The target is a bacterial dihydrofolate reductase.

Target sequence: MTITLIAAAAENNALGKDNKMVWHLPDDFKHFKKLTTGHAIIMGRKTLESMNGPLPKRTNIVITRQKDYTYDGCTIVHSLDEALAVCNNDDEVFIIGGGEIYKQAIDKADKIELTRVHTTTDADAYFPEIDTIKWQLTKEEYHSKDEKHKLDFTFQTWIKNN

Starting binder: MTDEDELISLFEEAKKSGNLHFLAILPPAKPGATMRSLYEALSPEKRARLLEIWREFRAEGYEGEALQEAIAKRYFAEQ

Every structure and binding outcome here is a computed prediction, not a measurement.

## Leu23Asp and Lys30Gln

The binder's Leu23, in helix 2, grazes the target's Asn52. Its loop residue Lys30 forms a salt bridge with target Glu49 but lies near the like-charged Arg45. Do Leu23Asp and Lys30Gln leave binding intact?

No, predicted binding is severely impaired, and the starting design remains the incumbent. No reliable pose emerges, so neither change can be singled out.

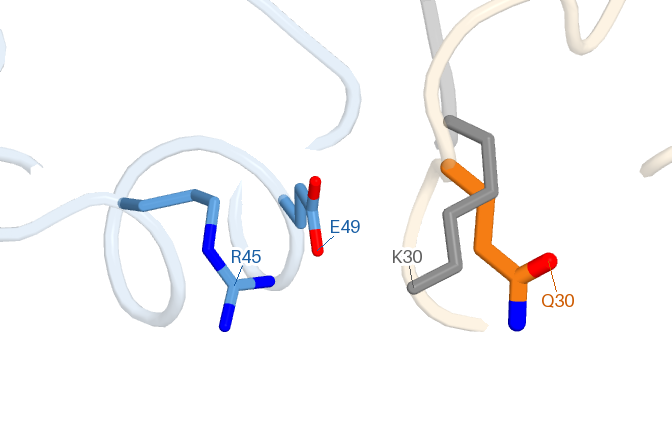
Lys30Gln near Arg45 and Glu49, with the old side chain gray, the new one orange and target residues blue. In every panel, a dashed line is a polar contact in that particular model; some don't hold up in repeat predictions, and the text doesn't count them.

## Lys30Pro

Lys30 still lies between the target's attractive Glu49 and repulsive Arg45. Would you agree that Lys30Pro makes a better binder?

Yes, it is predicted to bind better and becomes the incumbent. Proline only brushes target Glu49 and Tyr71, but the neighboring binder Ala29 gains a backbone hydrogen bond to Tyr71. Stiffening the loop and removing the repulsion may outweigh the lost salt bridge.

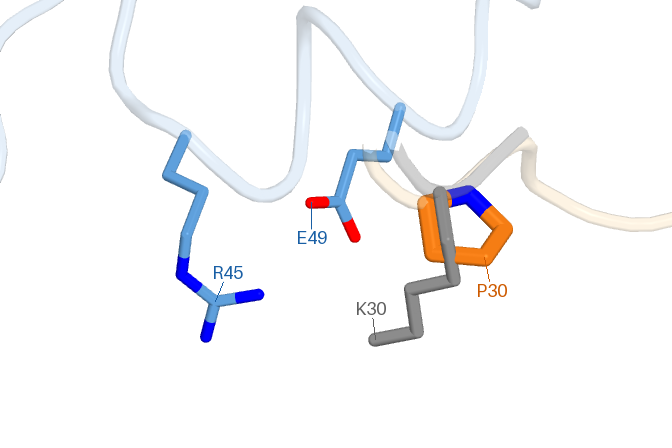
Lys30Pro beside target Arg45 and Glu49.

## Leu20Met and Lys73Gln

Leu20, in binder helix 2, rests against target Phe29, Phe32, Met51 and Leu55. Lys73, in helix 5, hardly reaches target Glu147. True or false: Leu20Met with Lys73Gln strengthens binding?

True, predicted binding improves, and both changes are kept. Methionine covers the same hydrophobic patch, while Gln73 settles against target Lys148, perhaps because a neutral side chain approaches a lysine more easily.

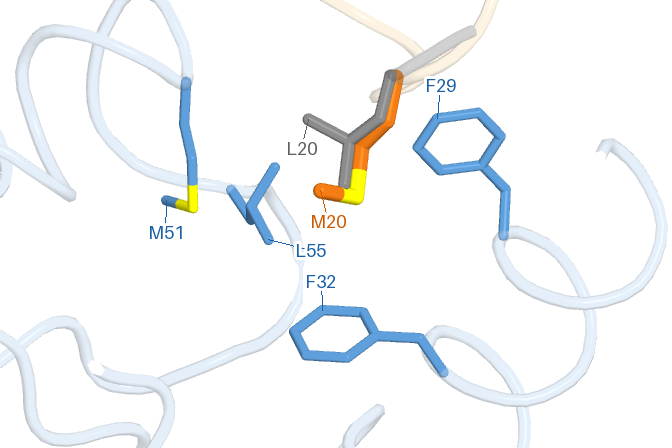
Leu20Met against target Phe29, Phe32, Met51 and Leu55.

## Met20Leu

The binder's Met20 now lies on target Phe29, Phe32, Met51 and Leu55. Does reverting it with Met20Leu give a weaker or stronger partner?

Apparently neither: predicted binding is about the same, and Met20 stays. Leucine makes the same contacts, so either hydrophobic side chain seems to serve. This points to Gln73 as the source of the previous gain.

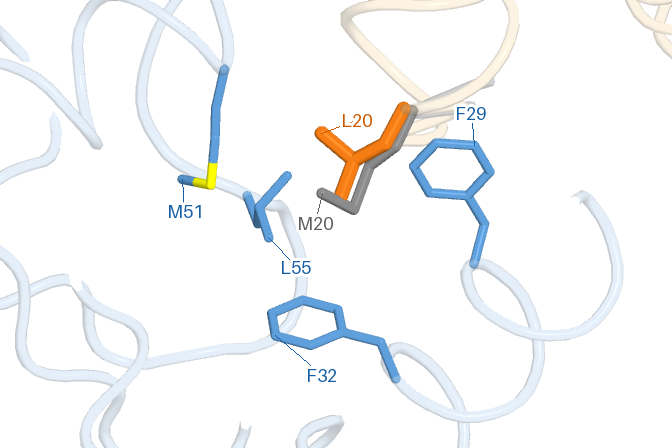
Met20Leu against target Phe29, Phe32, Met51 and Leu55.

## Pro31Lys and Phe76Leu

The binder's loop residue Pro31 leans on target Tyr69 and Tyr71. Phe76, in helix 5, meets target His24, and its backbone hydrogen-bonds to Lys150. Does binding survive Pro31Lys and Phe76Leu intact?

No, the model has it much weaker. Lys31 trades the tyrosines for hydrogen bonds to target Thr70, and binder Ala29 switches a backbone bond from Tyr71 to Asn52. Leu76 retains His24 but loses Lys150. The new polar contacts seem a poor exchange, though either change could be responsible.

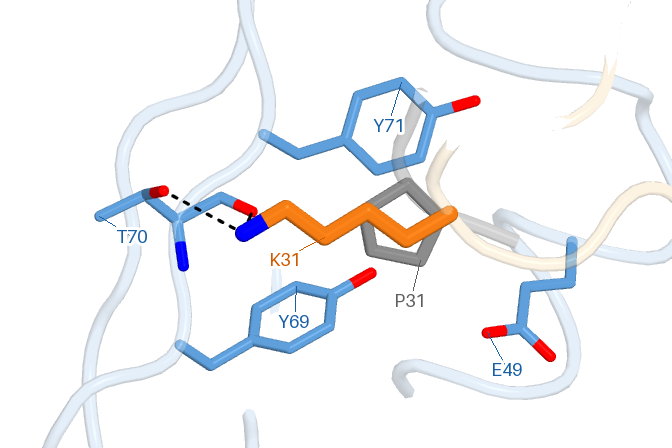
Pro31Lys near target Glu49, Tyr69, Thr70 and Tyr71.

## Pro30Arg and Leu38Tyr

Binder Pro30 lightly touches target Glu49 and Tyr71, and Leu38, in helix 3, skims Asn52. Pro30Arg with Leu38Tyr beats the incumbent: agree or disagree?

Disagree; predicted binding is far worse, with no dependable pose. Arginine may revive the repulsion from target Arg45, or tyrosine may be too bulky, but there are no contacts to settle the matter.

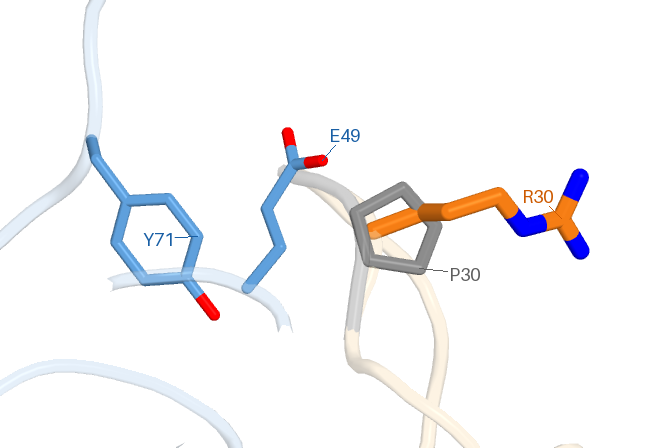
Pro30Arg beside target Glu49 and Tyr71.

## His21Tyr and Met35Gln

His21, in binder helix 2, sits against target Pro26 and Phe29, while Met35, in helix 3, has no lasting contact. Is it true that His21Tyr and Met35Gln strengthen binding?

It is: computed binding improves, making this the incumbent. Tyr21 keeps both partners, and Gln35 hydrogen-bonds to target Asn52. Binder Leu23 also closes on Asn52, although Met20 loses target Met51. The larger ring and the amide pairing are both plausible contributors.

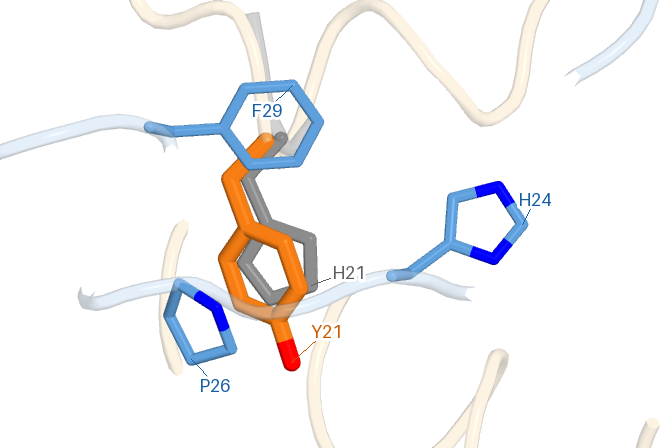
His21Tyr near target His24, Pro26 and Phe29.

## Ala24Leu and Ala29Asp

Ala24, in binder helix 2, just reaches target His24 and Phe29. Ala29, in the loop, nestles against target Asn52 and makes backbone hydrogen bonds to Glu49 and Tyr71. Do Ala24Leu and Ala29Asp make a weaker or stronger partner?

Much weaker, the prediction suggests. Leu24 presses on Phe29, and Asp29 adds a hydrogen bond to Tyr71, but binder Lys15 trades its bond to the target's Pro54 backbone for one to Tyr71. The added bulk may shift the fit, and aspartate brings negative charge near Glu49.

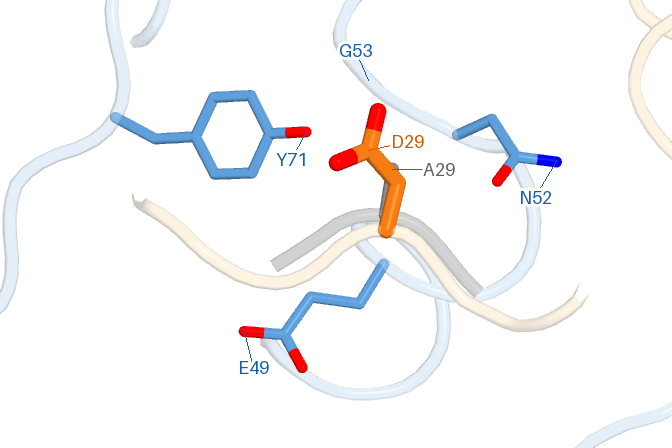
Ala29Asp among target Glu49, Asn52, Gly53 and Tyr71.

## Ala29Ile

Binder Ala29 holds target Glu49 and Tyr71 through its backbone and touches Asn52. Does Ala29Ile alone leave binding intact?

No, it sharply impairs predicted binding. Isoleucine adds packing against Glu49, but the Tyr71 bond disappears. Binder Pro28 leaves Glu49, and Lys15 loses its bonds to the target backbone at Asn52 and Pro54. Since isoleucine is uncharged, crowding is the likely problem.

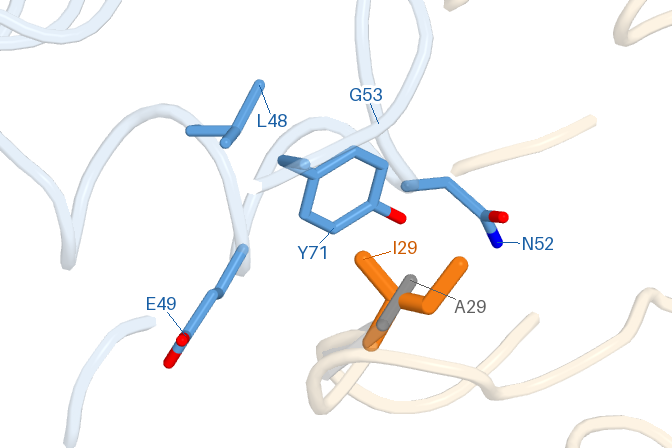
Ala29Ile among target Leu48, Glu49, Asn52, Gly53 and Tyr71.

## Ala29Asp and Pro30Lys

Binder Ala29 fits among target Glu49, Asn52 and Tyr71, with Pro30 grazing Glu49 and Tyr71. Would you agree that Ala29Asp plus Pro30Lys binds better than the incumbent?

No, it is expected to bind far worse. Asp29 hydrogen-bonds to Tyr71, but the backbone bond to that residue is gone, and Lys30 finds no steady partner. Binder Pro28 slips from target Glu49 and Ser50 to Asn19, and Lys15 again loses Pro54. The loop appears to have moved.

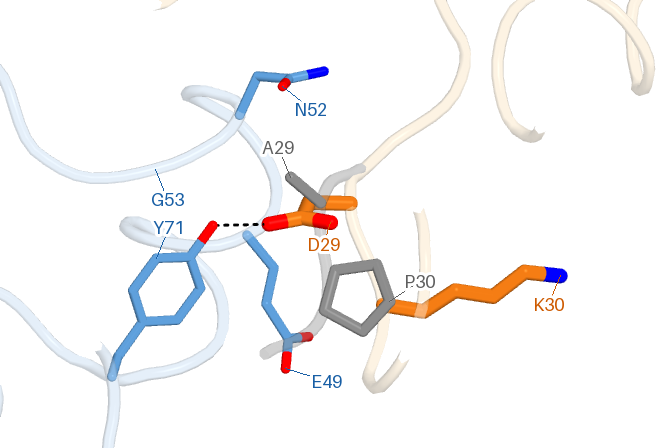
Ala29Asp and Pro30Lys near target Glu49, Asn52, Gly53 and Tyr71.

## Pro31Leu and Gln35Arg

Binder Pro31 contacts target Tyr69 and Tyr71, and Gln35 hydrogen-bonds to Asn52. True or false: Pro31Leu with Gln35Arg strengthens binding?

False; modelled binding gets much weaker. Arg35 preserves the Asn52 bond, but Leu31 reaches only Tyr71. Binder Ala29 loses its Tyr71 bond, and Pro28 moves from target Ser50 toward Asn19 and Lys20. Proline may help shape this loop, although arginine could share the blame.

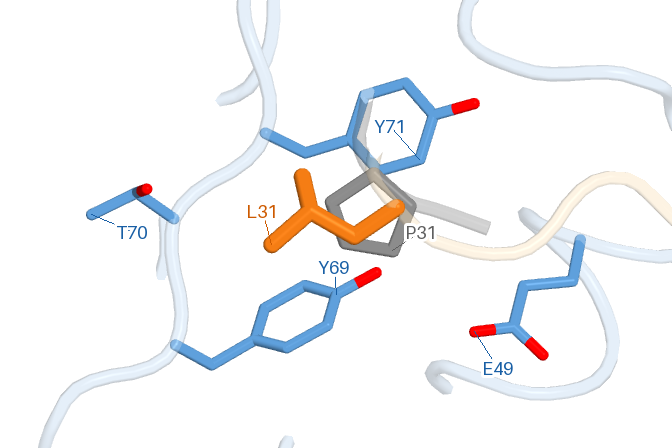
Pro31Leu near target Glu49, Tyr69, Thr70 and Tyr71.

## Gln73Met and Phe76Ile

In binder helix 5, Gln73 rests on target Lys148, while Phe76 meets His24 and bonds to Lys150 through its backbone. Is the design with Gln73Met and Phe76Ile a weaker or stronger partner?

Far weaker, by the prediction. Met73 adds target His24, Ile76 adds Trp23, and binder Tyr21 reaches target Met21 and Leu25. However, binder residues 76 and 77 both lose Lys150, Lys15 loses Pro54, and Pro28 loses Ser50. The binder seems to settle differently, at the expense of its established contacts.

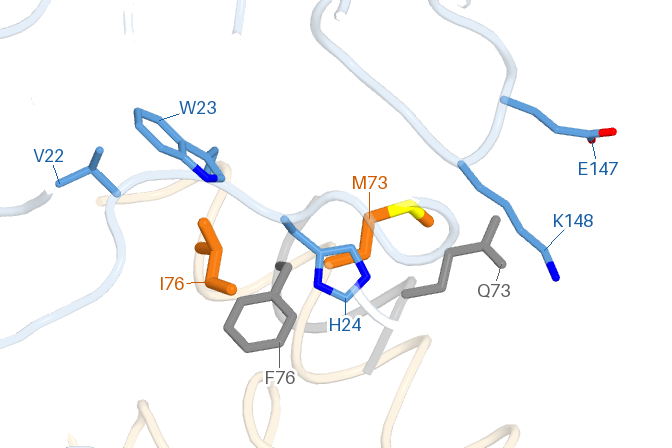
Gln73Met and Phe76Ile near target Val22, Trp23, His24, Glu147 and Lys148.

## Ala29Glu and Gln35Glu

Binder Ala29 touches target Asn52 and bonds to Glu49 and Tyr71, while Gln35 bonds to Asn52. Do Ala29Glu and Gln35Glu preserve binding?

No, predicted binding suffers greatly. Glu29 makes new hydrogen bonds around Asn52, Gly53 and Tyr71, but Glu35 has no stable contact. Binder Lys15 lets go of target Pro54, and Pro28 of Glu49. Crowding at position 29 could again be involved, as could extra negative charge near Glu49.

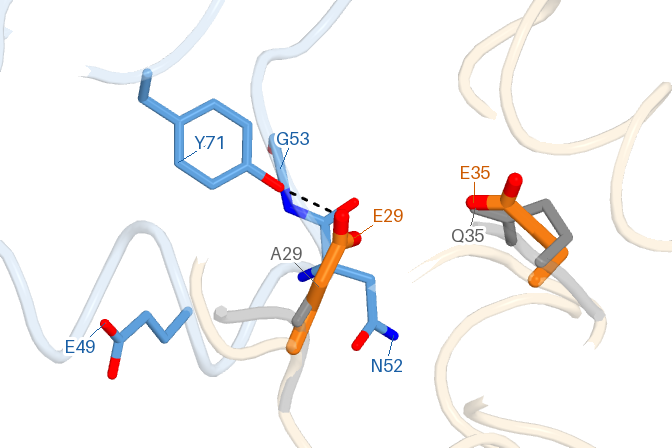
Ala29Glu and Gln35Glu with target Glu49, Asn52, Gly53 and Tyr71.

## Gly18Val and Phe76Lys

Gly18, in the loop before binder helix 2, skims target Pro56. Phe76 engages target His24 and Lys150. Gly18Val with Phe76Lys makes a better binder: agree or disagree?

Disagree; it binds far worse in the model. Val18 meets target Phe29 and Pro56. Lys76 lies along Val22, Trp23 and His24 and bonds to the target backbone at Met21 and Val22, but loses Lys150. Binder Met20 regains Met51 yet leaves Phe32 and Leu55, and Lys15 loses Pro54. Valine may be wedging the hydrophobic patch apart, though its effect is not isolated.

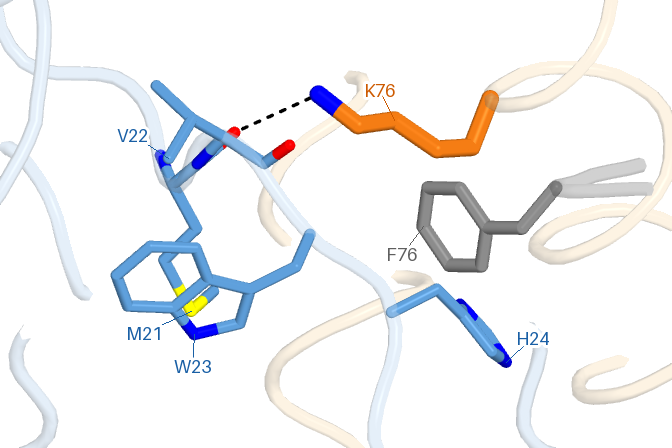
Phe76Lys beside target Met21, Val22, Trp23 and His24.

## Met20Ser and Pro28Gln

Binder Met20 covers target Phe29, Phe32 and Leu55, and the loop's Pro28 lies against Glu49 and Ser50. Is it true that Met20Ser and Pro28Gln strengthen binding?

It is false; predicted binding falls steeply, and no trustworthy pose is found. Small, polar serine probably cannot cover the patch as leucine and methionine do, and losing the proline may loosen the loop.

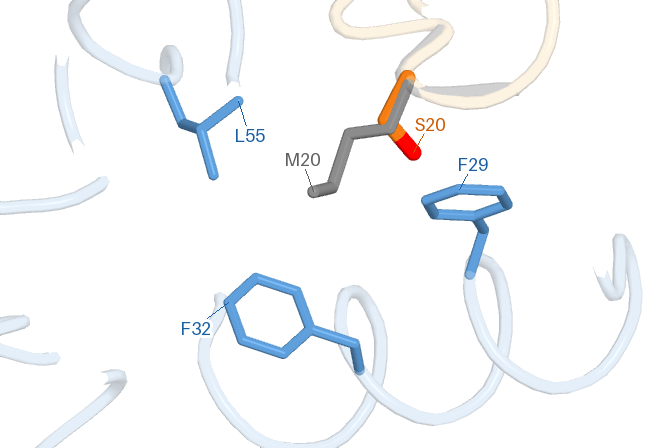
Met20Ser near target Phe29, Phe32 and Leu55, with the variant laid onto the earlier design's pose.

## Lys15Glu and Phe76Leu

Lys15, in binder helix 1, hydrogen-bonds to the target backbone at Asn52 and Pro54. Phe76 contacts target His24 and Lys150. Do Lys15Glu and Phe76Leu yield a weaker or stronger partner?

Weaker, it appears from the prediction. Glu15 merely brushes Asn52 and target Pro56, as expected for a side chain that cannot donate hydrogen bonds to carbonyls. Leu76 keeps His24, but it and binder Gln79 lose Lys150, while Gln73 gains a bond to the target's Glu147 backbone. Either change could account for the decline.

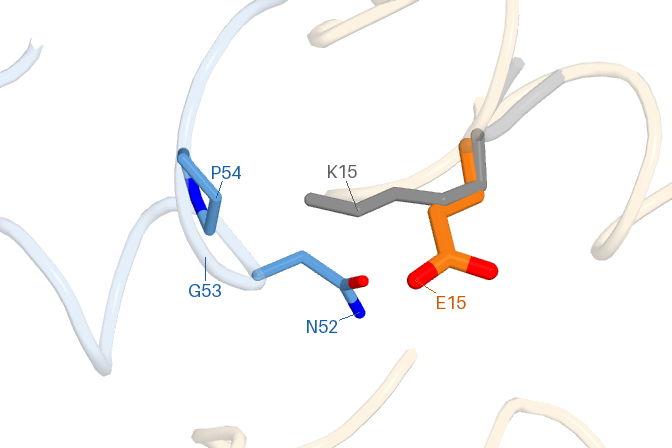
Lys15Glu near target Asn52, Gly53 and Pro54.

## What the target wants

The best design carries Leu20Met, His21Tyr, Lys30Pro, Met35Gln and Lys73Gln. It is predicted to bind far better than the starting design, with a confidently modelled interface.

Final binder: MTDEDELISLFEEAKKSGNMYFLAILPPAPPGATQRSLYEALSPEKRARLLEIWREFRAEGYEGEALQEAIAQRYFAEQ

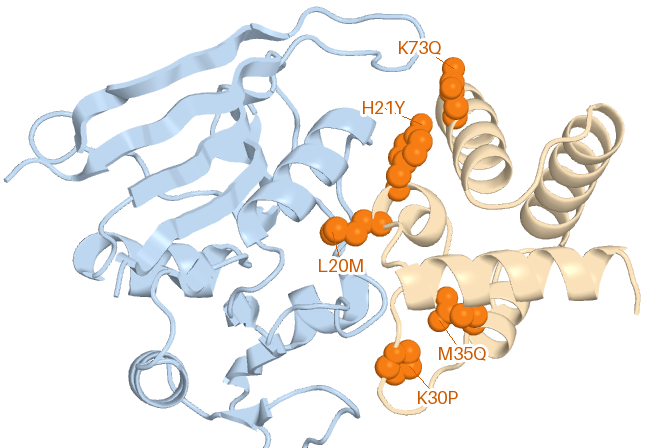
The whole final complex, with the target pale blue, the binder pale orange and side chains that differ from the start as orange spheres.

The predictions favor a hydrophobic methionine or leucine at binder position 20, against target Phe29, Phe32 and Leu55, with tyrosine at 21 on Pro26 and Phe29. Around target Asn52, they favor Leu23 for packing, Gln35 for a hydrogen bond, and Lys15 as a donor to the backbone at Asn52 and Pro54.

In the binder's loop, they favor prolines at 28, 30 and 31 and a small alanine at 29, whose backbone bonds to target Glu49 and Tyr71. In helix 5, they favor neutral Gln73 against target Lys148 and aromatic Phe76 against His24, with the nearby binder backbone bonding to Lys150.

They argue against enlarging Ala29, replacing the loop prolines or Phe76, and putting acidic residues at 15, 23 or 35, although only the first warning rests on a lone change. Above all, they disfavor new contacts that come at the cost of the existing backbone hydrogen bonds.